Mutating an antibody against Exosporium protein C

The target was Exosporium protein C from Bacillales, possibly a single domain of it: MAIPFGVGTETTVLTLPVVTTQNLQPVKLDGFVQIQAVIPLGLLSYEYGVNLRIRRNGNLLLTETLRQGNSITLTLSFTQVSSIPISLVDNNSLLGTNTYTVTVEFFARSGAGVTITAQSRAINALTI

The starting binder was an antibody Fv: VH: EVQLVESGGGLIQPGGSLRLSCAASGLTVSKYFMHWVRQAPGKGLEWVSVLYFSGKAHYADSVKGRFTISRNNSKNTLYLQMNSLRAEDTAIYYCARSQGEGFDSWGQGTLVTVSS VL: DIQMTQSPSSVSASVGDRVTITCRASQGIGKELAWYQQKPGKAPQLLIYAASNLQSGVPPRFSGSGSGTDFTLTITSLQPEDFASYYCQQYLFLSSITFGGGTKVEIK

Backbone model:
Amino acid sequence: MAIPFGVGTETTVLTLPVVTTQNLQPVKLDGFVQIQAVIPLGLLSYEYGVNLRIRRNGNLLLTETLRQGNSITLTLSFTQVSSIPISLVDNNSLLGTNTYTVTVEFFARSGAGVTITAQSRAINALTI
Amino acid sequence: EVQLVESGGGLIQPGGSLRLSCAASGLTVSKYFMHWVRQAPGKGLEWVSVLYFSGKAHYADSVKGRFTISRNNSKNTLYLQMNSLRAEDTAIYYCARSQGEGFDSWGQGTLVTVSS
Amino acid sequence: DIQMTQSPSSVSASVGDRVTITCRASQGIGKELAWYQQKPGKAPQLLIYAASNLQSGVPPRFSGSGSGTDFTLTITSLQPEDFASYYCQQYLFLSSITFGGGTKVEIK
């Protein structure tokens, strides 16, 4: 799944509806999002930044930031794969359906040739 | 409210040195690509240098070996150390921020005059 | 380095006129091009990034187009506040940024 570059541009990569039977029923979220960065050819240094955000019904619960960079020698395009874990307990769920969303924001890059895709990804929930 | 405020400009003789400062508020300088851009009187814009958020620096060929970009994170301030100044370095010096596209925040500039 | 050739160097125009400014890169830069407006005694302000995207707060009378080597900034109905200098900028890699020579838009 391609993640377009853009400050403030969030791409939804996971959606999980969770039904609770009481207000404030705890919901444990576990999962991951695998981020692939493609770095273009050359003897260039590179840097990029990605935010992963988790929301319940649009309300922000967590932001995780990935910043990566290095100076490398390349003969072909180079890929870098990172797995961003998801582990949190939401104690503020509402009675009924709570929709959890996971978004990715590609907010910084040192060159136009740096691209980001969301690869394997999963999220699950346990109501407590 | 993002603000970038340059200082340290002035009159200096050829061969002299100056250090420019860019104090930032409303942004953290270590989280962005920070640039210096200069403009000679009555002339166009010329890119001078970039500091990456890792601290890696790059320079225009015209200033390599003479200028050094740096920052102090505790003061949230970007610097440009200018050595071996020449008449052609006379310009207004701006600091600017980017995230990998256009420069979306600029300071108001500080004037450097290199003249005997 | 990628040279940016901007034309015209100046244009005299009246309020309500359509103004077109061009910028040519010495090699392909995709859409990695920005346009700036600069008023006398002021810092430049970002108008357009990625060749055609308007920066927040920029009036819709400004538009950008192009890709590869040829780019255009268009002002569809010139207003009094648009009399300024305009610069293009390539940012294919942040390690080697270059600006066009500028275009001064003056009152006729």

The site combined target strand residues, including Ser45, Glu47, Tyr48, Arg67 and Phe107 to Arg109, with loop residues such as Phe5, Val7 and Ser110 to Ala112. Numbering runs sequentially along each chain. All structures and binding effects described here were computed rather than measured. Each trial was compared with the baseline, the best design up to that point.

Introduced together in the first trial, heavy-chain K31E + light-chain F93L gave an improved predicted affinity. In CDR-H1, Lys31 had rested against the target's Arg67 and hydrogen-bonded to it through the backbone. Glu31 kept only the packing, but plausibly relieved repulsion between positive charges. In CDR-L3, Leu93 grazed the target's Ser110 and Gly111, as the phenylalanine had, and also Leu43. Meanwhile, heavy-chain Gln99 traded a hydrogen bond to the target's Phe107 backbone for contact with Ala108. Neither mutation could be credited alone, and both entered the baseline.

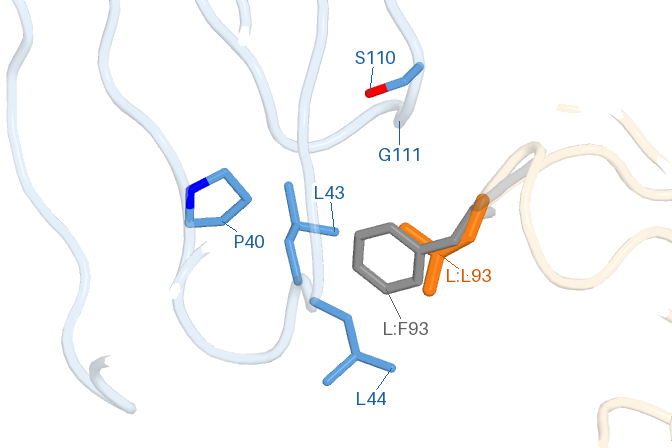
Light-chain F93L near the target's Leu43, Ser110 and Gly111, with the old side chain gray, the new one orange and target residues blue. These views use one predicted model apiece and draw its polar contacts as dashes; the description keeps to bonds found in a majority of the models.

For heavy-chain H58K + Q99G, the predicted verdict was strongly unfavorable. His58, in CDR-H2, had hydrogen-bonded to the target's Ser45, whereas lysine found no lasting partner. In CDR-H3, Gly99 kept the backbone hydrogen bond to the target's Arg109 but had no side chain to cover Val7 and Ala108. Either loss could have mattered.

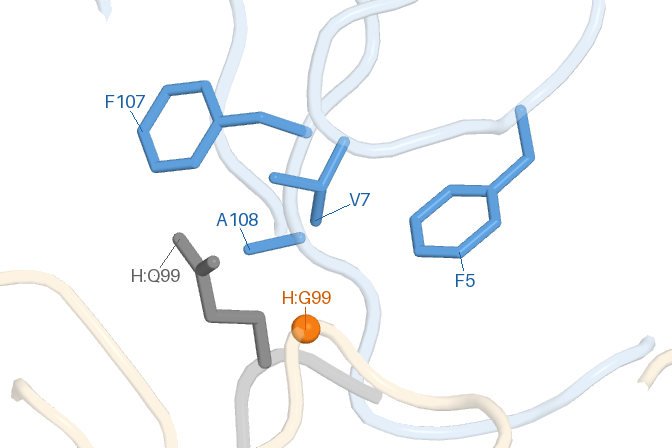
Heavy-chain Q99G with the target's Phe5, Val7, Phe107 and Ala108.

With heavy-chain F33W + F53V, the modelled interaction was severely undermined. Phe33, in CDR-H1, had lain against the target's Glu47, Ala108, Arg109 and Ser110, and Phe53, in CDR-H2, against Glu47, Tyr48 and Arg67. The variant could not be placed reliably on the target. Tryptophan may have been too bulky, valine too short, or both.

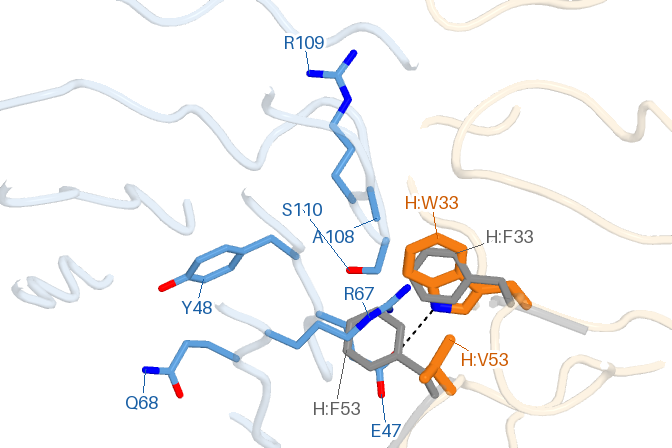
Heavy-chain F33W + F53V with the target's Glu47, Tyr48, Arg67, Arg109 and Ser110.

There was reason to expect that heavy-chain K56N made binding neither stronger nor weaker. Lys56, in CDR-H2, had leaned on the target's Ser45 and hydrogen-bonded to Ser71. The shorter asparagine only brushed these residues, along with Glu47 and Asn70, suggesting that the lysine's contacts contributed little. The baseline kept Lys56.

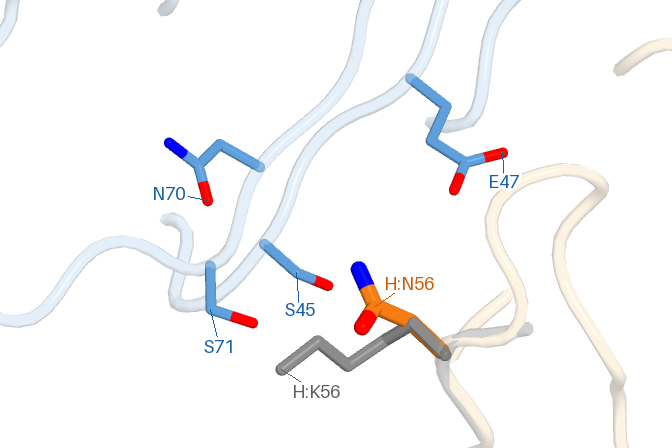
Heavy-chain K56N with the target's Ser45, Glu47, Asn70 and Ser71.

Introduced on its own, heavy-chain F33K gave a badly compromised predicted affinity. The ring's contacts with the target's Glu47 and Ala108 to Ser110 gave way to an uncertain binding arrangement. Lysine could in principle pair with Glu47, but it also brought positive charge toward Arg109, and a flexible chain was probably a poor substitute for a flat ring.

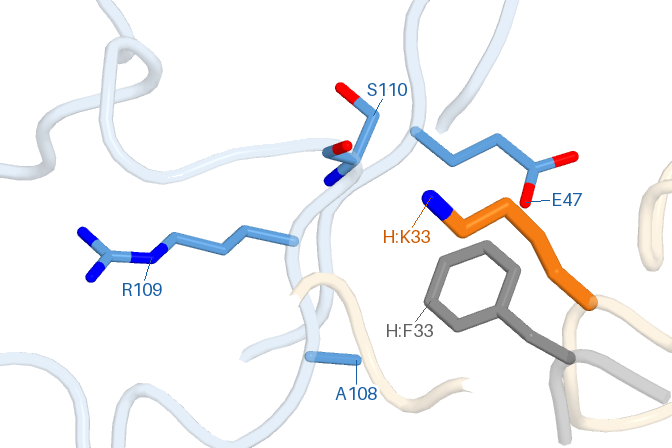
Heavy-chain F33K with the target's Glu47, Ala108, Arg109 and Ser110.

Looking at heavy-chain Y52H, the computed verdict was very unfavorable. Tyr52, in CDR-H2, had sat against the target's Glu47 and Ser110, and with histidine no dependable model of the complex emerged. Aromatic character alone was apparently insufficient, perhaps because the smaller, more polar ring could not fill the same space.

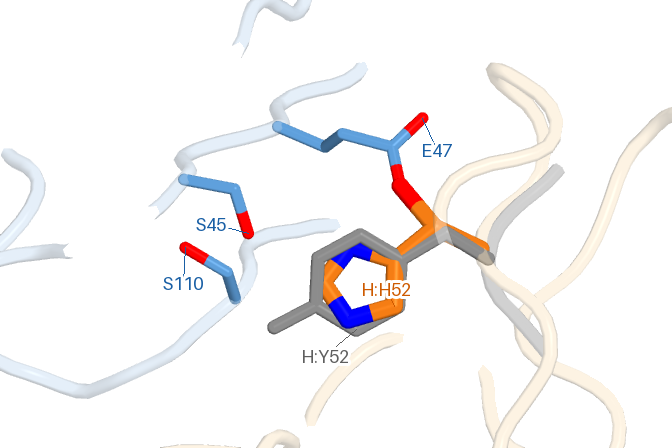
Heavy-chain Y52H with the target's Ser45, Glu47 and Ser110.

Due to heavy-chain Y52I + F53N, the predicted interaction was greatly weakened. These neighboring rings had both touched the target's Glu47, with Tyr52 also reaching Ser110 and Phe53 reaching Tyr48 and Arg67. A branched aliphatic residue and a small amide left the binder's position unresolved, consistent with a need for broad packing surfaces at one or both sites.

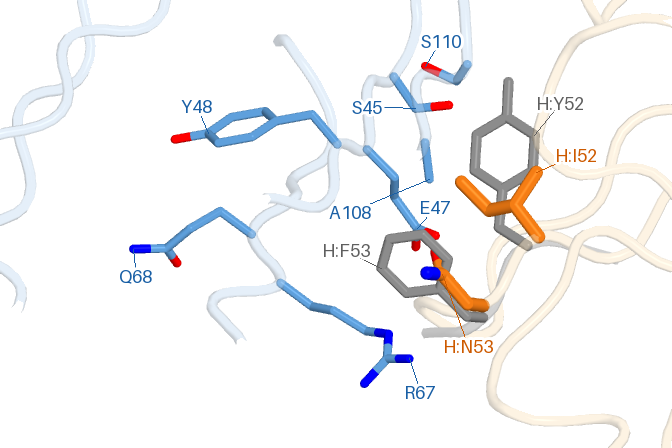
Heavy-chain Y52I + F53N laid onto the earlier design's pose, with the target's Glu47, Tyr48, Arg67 and Ser110.

Heavy-chain G100L + light-chain L93I was expected to make binding weaker. Gly100, in CDR-H3, had only skimmed the target's Phe5 and Arg109. Leucine there reached Val7, while light-chain Ile93 settled against the target's Leu43. However, light-chain Glu32 lost its salt bridge to the target's Arg109, and heavy-chain Gln99 lost touch with Ala108. The new hydrophobic contacts seemed to cost more nearby than they gained.

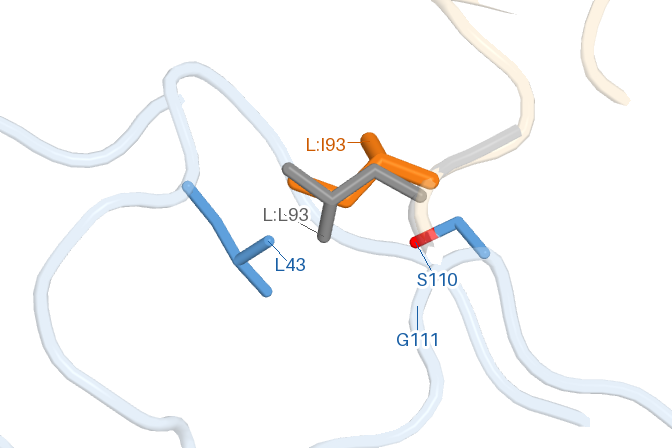
Light-chain L93I with the target's Leu43, Ser110 and Gly111.

Introduced into the binder, heavy-chain Q99L improved the predicted affinity. Glutamine had contacted the target's Val7 and Ala108 and made a backbone hydrogen bond with Arg109. Leucine preserved all of this and added packing against Phe107. Valine, phenylalanine and alanine form a nonpolar patch, which probably suited a hydrocarbon side chain better than an amide that prefers water. Leu99 joined the baseline.

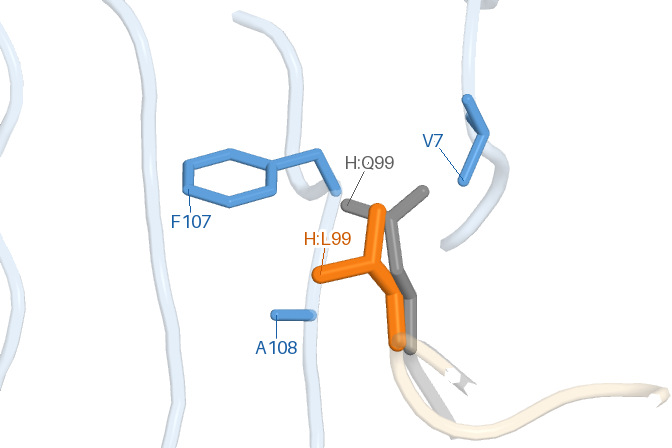
Heavy-chain Q99L with the target's Val7, Phe107 and Ala108.

For heavy-chain F53Y, the modelled verdict was unfavorable. Tyrosine retained the phenylalanine's contacts with the target's Glu47 and Arg67 and gained hydrogen bonds to the backbone of Tyr48 and Gln68, but it no longer packed against Tyr48. A hydroxyl must shed water to enter an interface, and the new bonds may not have repaid that cost and the lost packing.

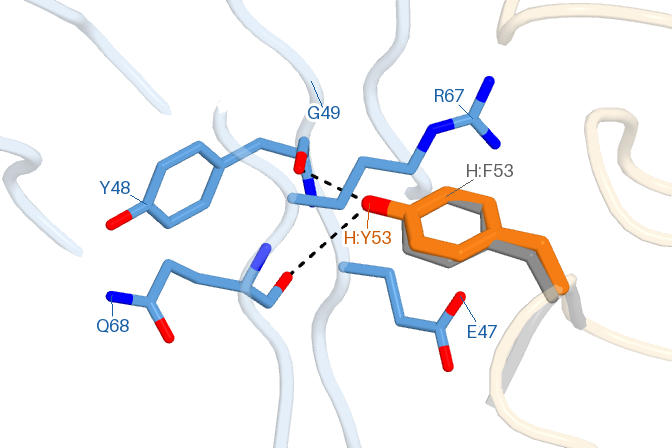
Heavy-chain F53Y with the target's Glu47, Tyr48, Arg67 and Gln68.

Due to heavy-chain L99G, the computed interaction was sharply undermined. The backbone hydrogen bond to the target's Arg109 survived, but the leucine's contacts with Val7, Phe107 and Ala108 vanished. Heavy-chain Phe33 picked up Ala108 without making good the loss. This single mutation pointed to the importance of the side chain, although glycine may also have loosened the loop.

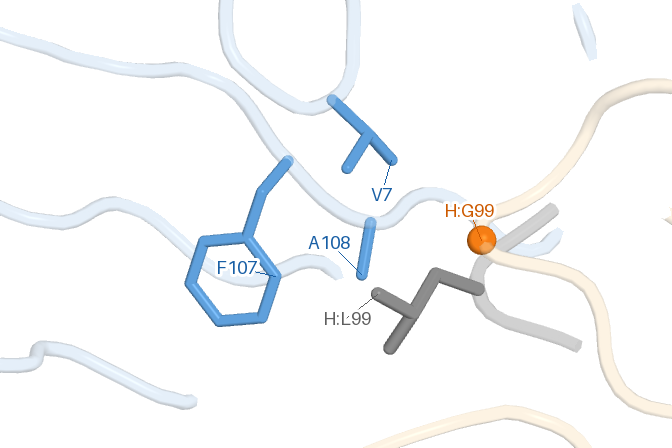
Heavy-chain L99G with the target's Val7, Phe107 and Ala108.

There was reason to expect that heavy-chain F33Y made binding weaker. Tyrosine packed against the target's Glu47, Arg109 and Ser110 just as phenylalanine had, and added hydrogen bonds to the backbone of Glu47 and Ser110. The contacts alone did not explain the decline. As at heavy-chain position 53, burying a hydroxyl may have cost more than it returned.

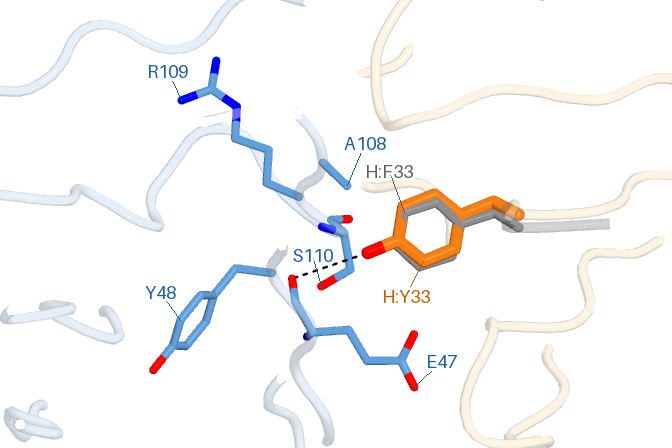
Heavy-chain F33Y with the target's Glu47, Arg109 and Ser110.

Introduced as a pair, heavy-chain E31D + L99G gave a much lower predicted affinity. Asp31 formed a salt bridge with the target's Arg67, where glutamate had simply packed, but Gly99 again uncovered the nonpolar patch. Heavy-chain Tyr32 and Phe33 gained contact with the target's Val7 and Ala108, respectively, while heavy-chain Lys56 and His58 lost Ser45. Since L99G alone had been so damaging, the value of aspartate remained unknown.

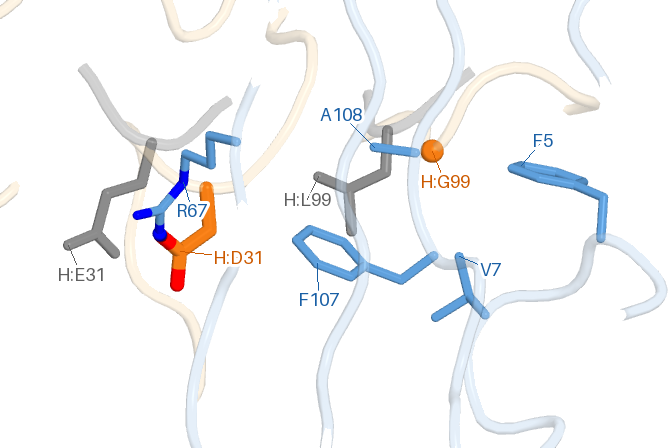
Heavy-chain E31D + L99G with the target's Val7, Arg67, Phe107 and Ala108.

Looking at light-chain L94K, the predicted verdict was strongly unfavorable. At this CDR-L3 position, both leucine and lysine packed against the target's Ser110 and shared a backbone hydrogen bond with it, so the contacts offered no explanation. One possibility was that the added positive charge sat uncomfortably close to the target's Arg109.

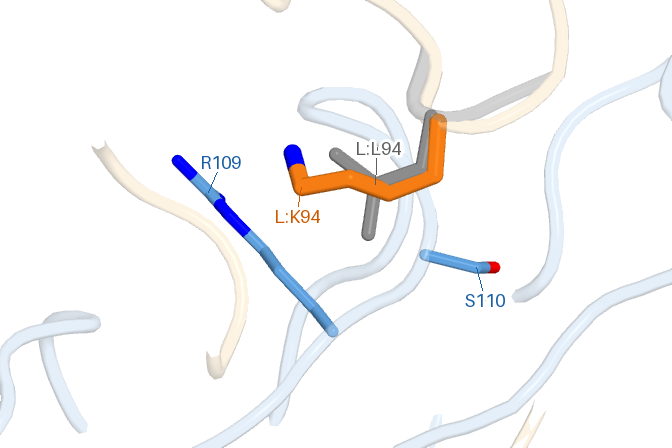
Light-chain L94K with the target's Arg109 and Ser110.

With heavy-chain F53Y + G100W, the modelled interaction was heavily undermined. Phe53 had covered the target's Glu47, Tyr48 and Arg67, and Gly100 had lain lightly beside Phe5 and Arg109, but the variant had no trustworthy placement. F53Y alone had done less harm, which suggested that tryptophan added to the damage, perhaps by crowding a space that suited glycine.

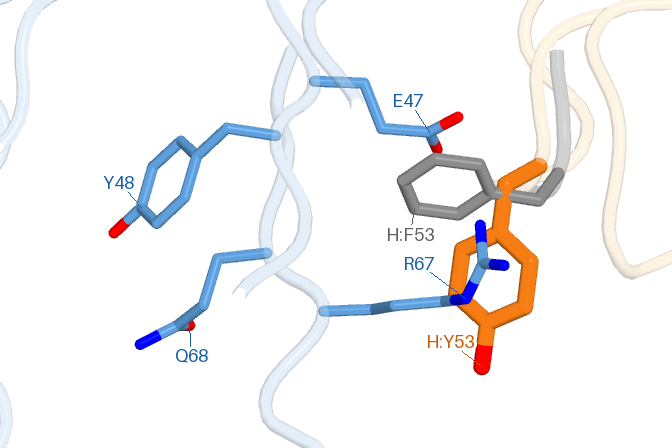
Heavy-chain F53Y with the target's Glu47, Tyr48, Arg67 and Gln68.

Heavy-chain H58D + L99Q was expected to weaken binding. Asp58 lost the histidine's hydrogen bond to the target's Ser45, and heavy-chain Lys56 also slipped off that serine. Heavy-chain Phe53 exchanged the target's Tyr48 for Ala108. Gln99 reached the same residues as leucine, though with a more polar side chain. Because this undid an earlier gain, the decline could not be pinned on Asp58.

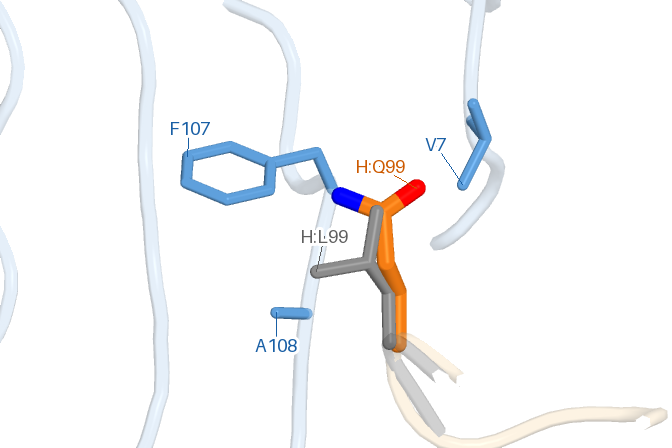
Heavy-chain L99Q with the target's Val7, Phe107 and Ala108.

Introduced together, heavy-chain Y52M + F53Y gave a severely compromised predicted affinity. Met52 still touched the target's Glu47 and Ser110, and heavy-chain Ser54 gained packing against Glu47. Tyr53 again gave up packing on the target's Tyr48, this time hydrogen-bonding to the backbone of Tyr48 and Gly49. The drop exceeded that of F53Y alone, suggesting that flexible methionine could not replace the tyrosine ring even while reaching the same partners.

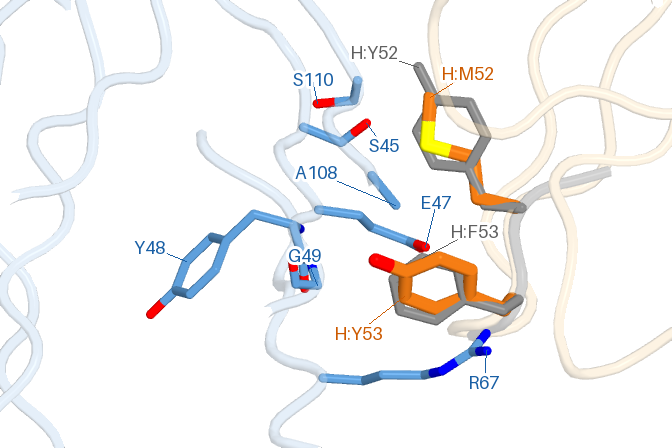
Heavy-chain Y52M + F53Y with the target's Glu47, Tyr48, Gly49, Arg67 and Ser110.

The best design overall carried heavy-chain K31E + Q99L and light-chain F93L. It was predicted to bind far better than the starting antibody, with a confidently modelled interface: VH: EVQLVESGGGLIQPGGSLRLSCAASGLTVSEYFMHWVRQAPGKGLEWVSVLYFSGKAHYADSVKGRFTISRNNSKNTLYLQMNSLRAEDTAIYYCARSLGEGFDSWGQGTLVTVSS VL: DIQMTQSPSSVSASVGDRVTITCRASQGIGKELAWYQQKPGKAPQLLIYAASNLQSGVPPRFSGSGSGTDFTLTITSLQPEDFASYYCQQYLLLSSITFGGGTKVEIK

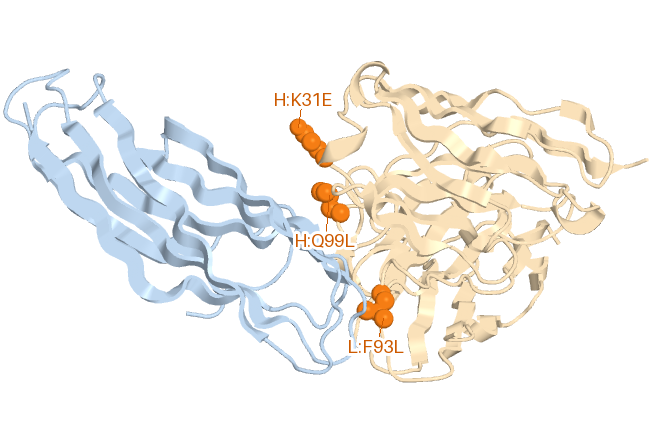
The whole final complex, with the target pale blue, the binder pale orange and the side chains that differ from the start as orange spheres.

For this target, the predictions favored an aromatic cluster of heavy-chain Phe33, Tyr52 and Phe53 around the target's Glu47, and a hydrophobic side chain, leucine, at heavy-chain position 99 over Val7, Phe107 and Ala108. Light-chain position 94 did better with leucine than lysine beside the target's Ser110. Backbone hydrogen bonds from heavy-chain Leu99 and light-chain Leu94 and Leu92 held the target's Arg109, Ser110 and Ala112, respectively, while heavy-chain Ser54 hydrogen-bonded to Glu47.

Less certain, because they rested on combined mutations, were the preferences for heavy-chain Glu31 beside the target's Arg67, heavy-chain His58 at Ser45, a small residue at heavy-chain position 100, light-chain Leu93, and an intact salt bridge from light-chain Glu32 to Arg109. Heavy-chain position 56 tolerated asparagine. The predictions argued against replacing the central rings, adding hydroxyls to the phenylalanines, stripping the side chain from heavy-chain position 99, or placing lysine near the target's Arg109. Here, well-matched packing appeared to count for more than extra hydrogen bonds.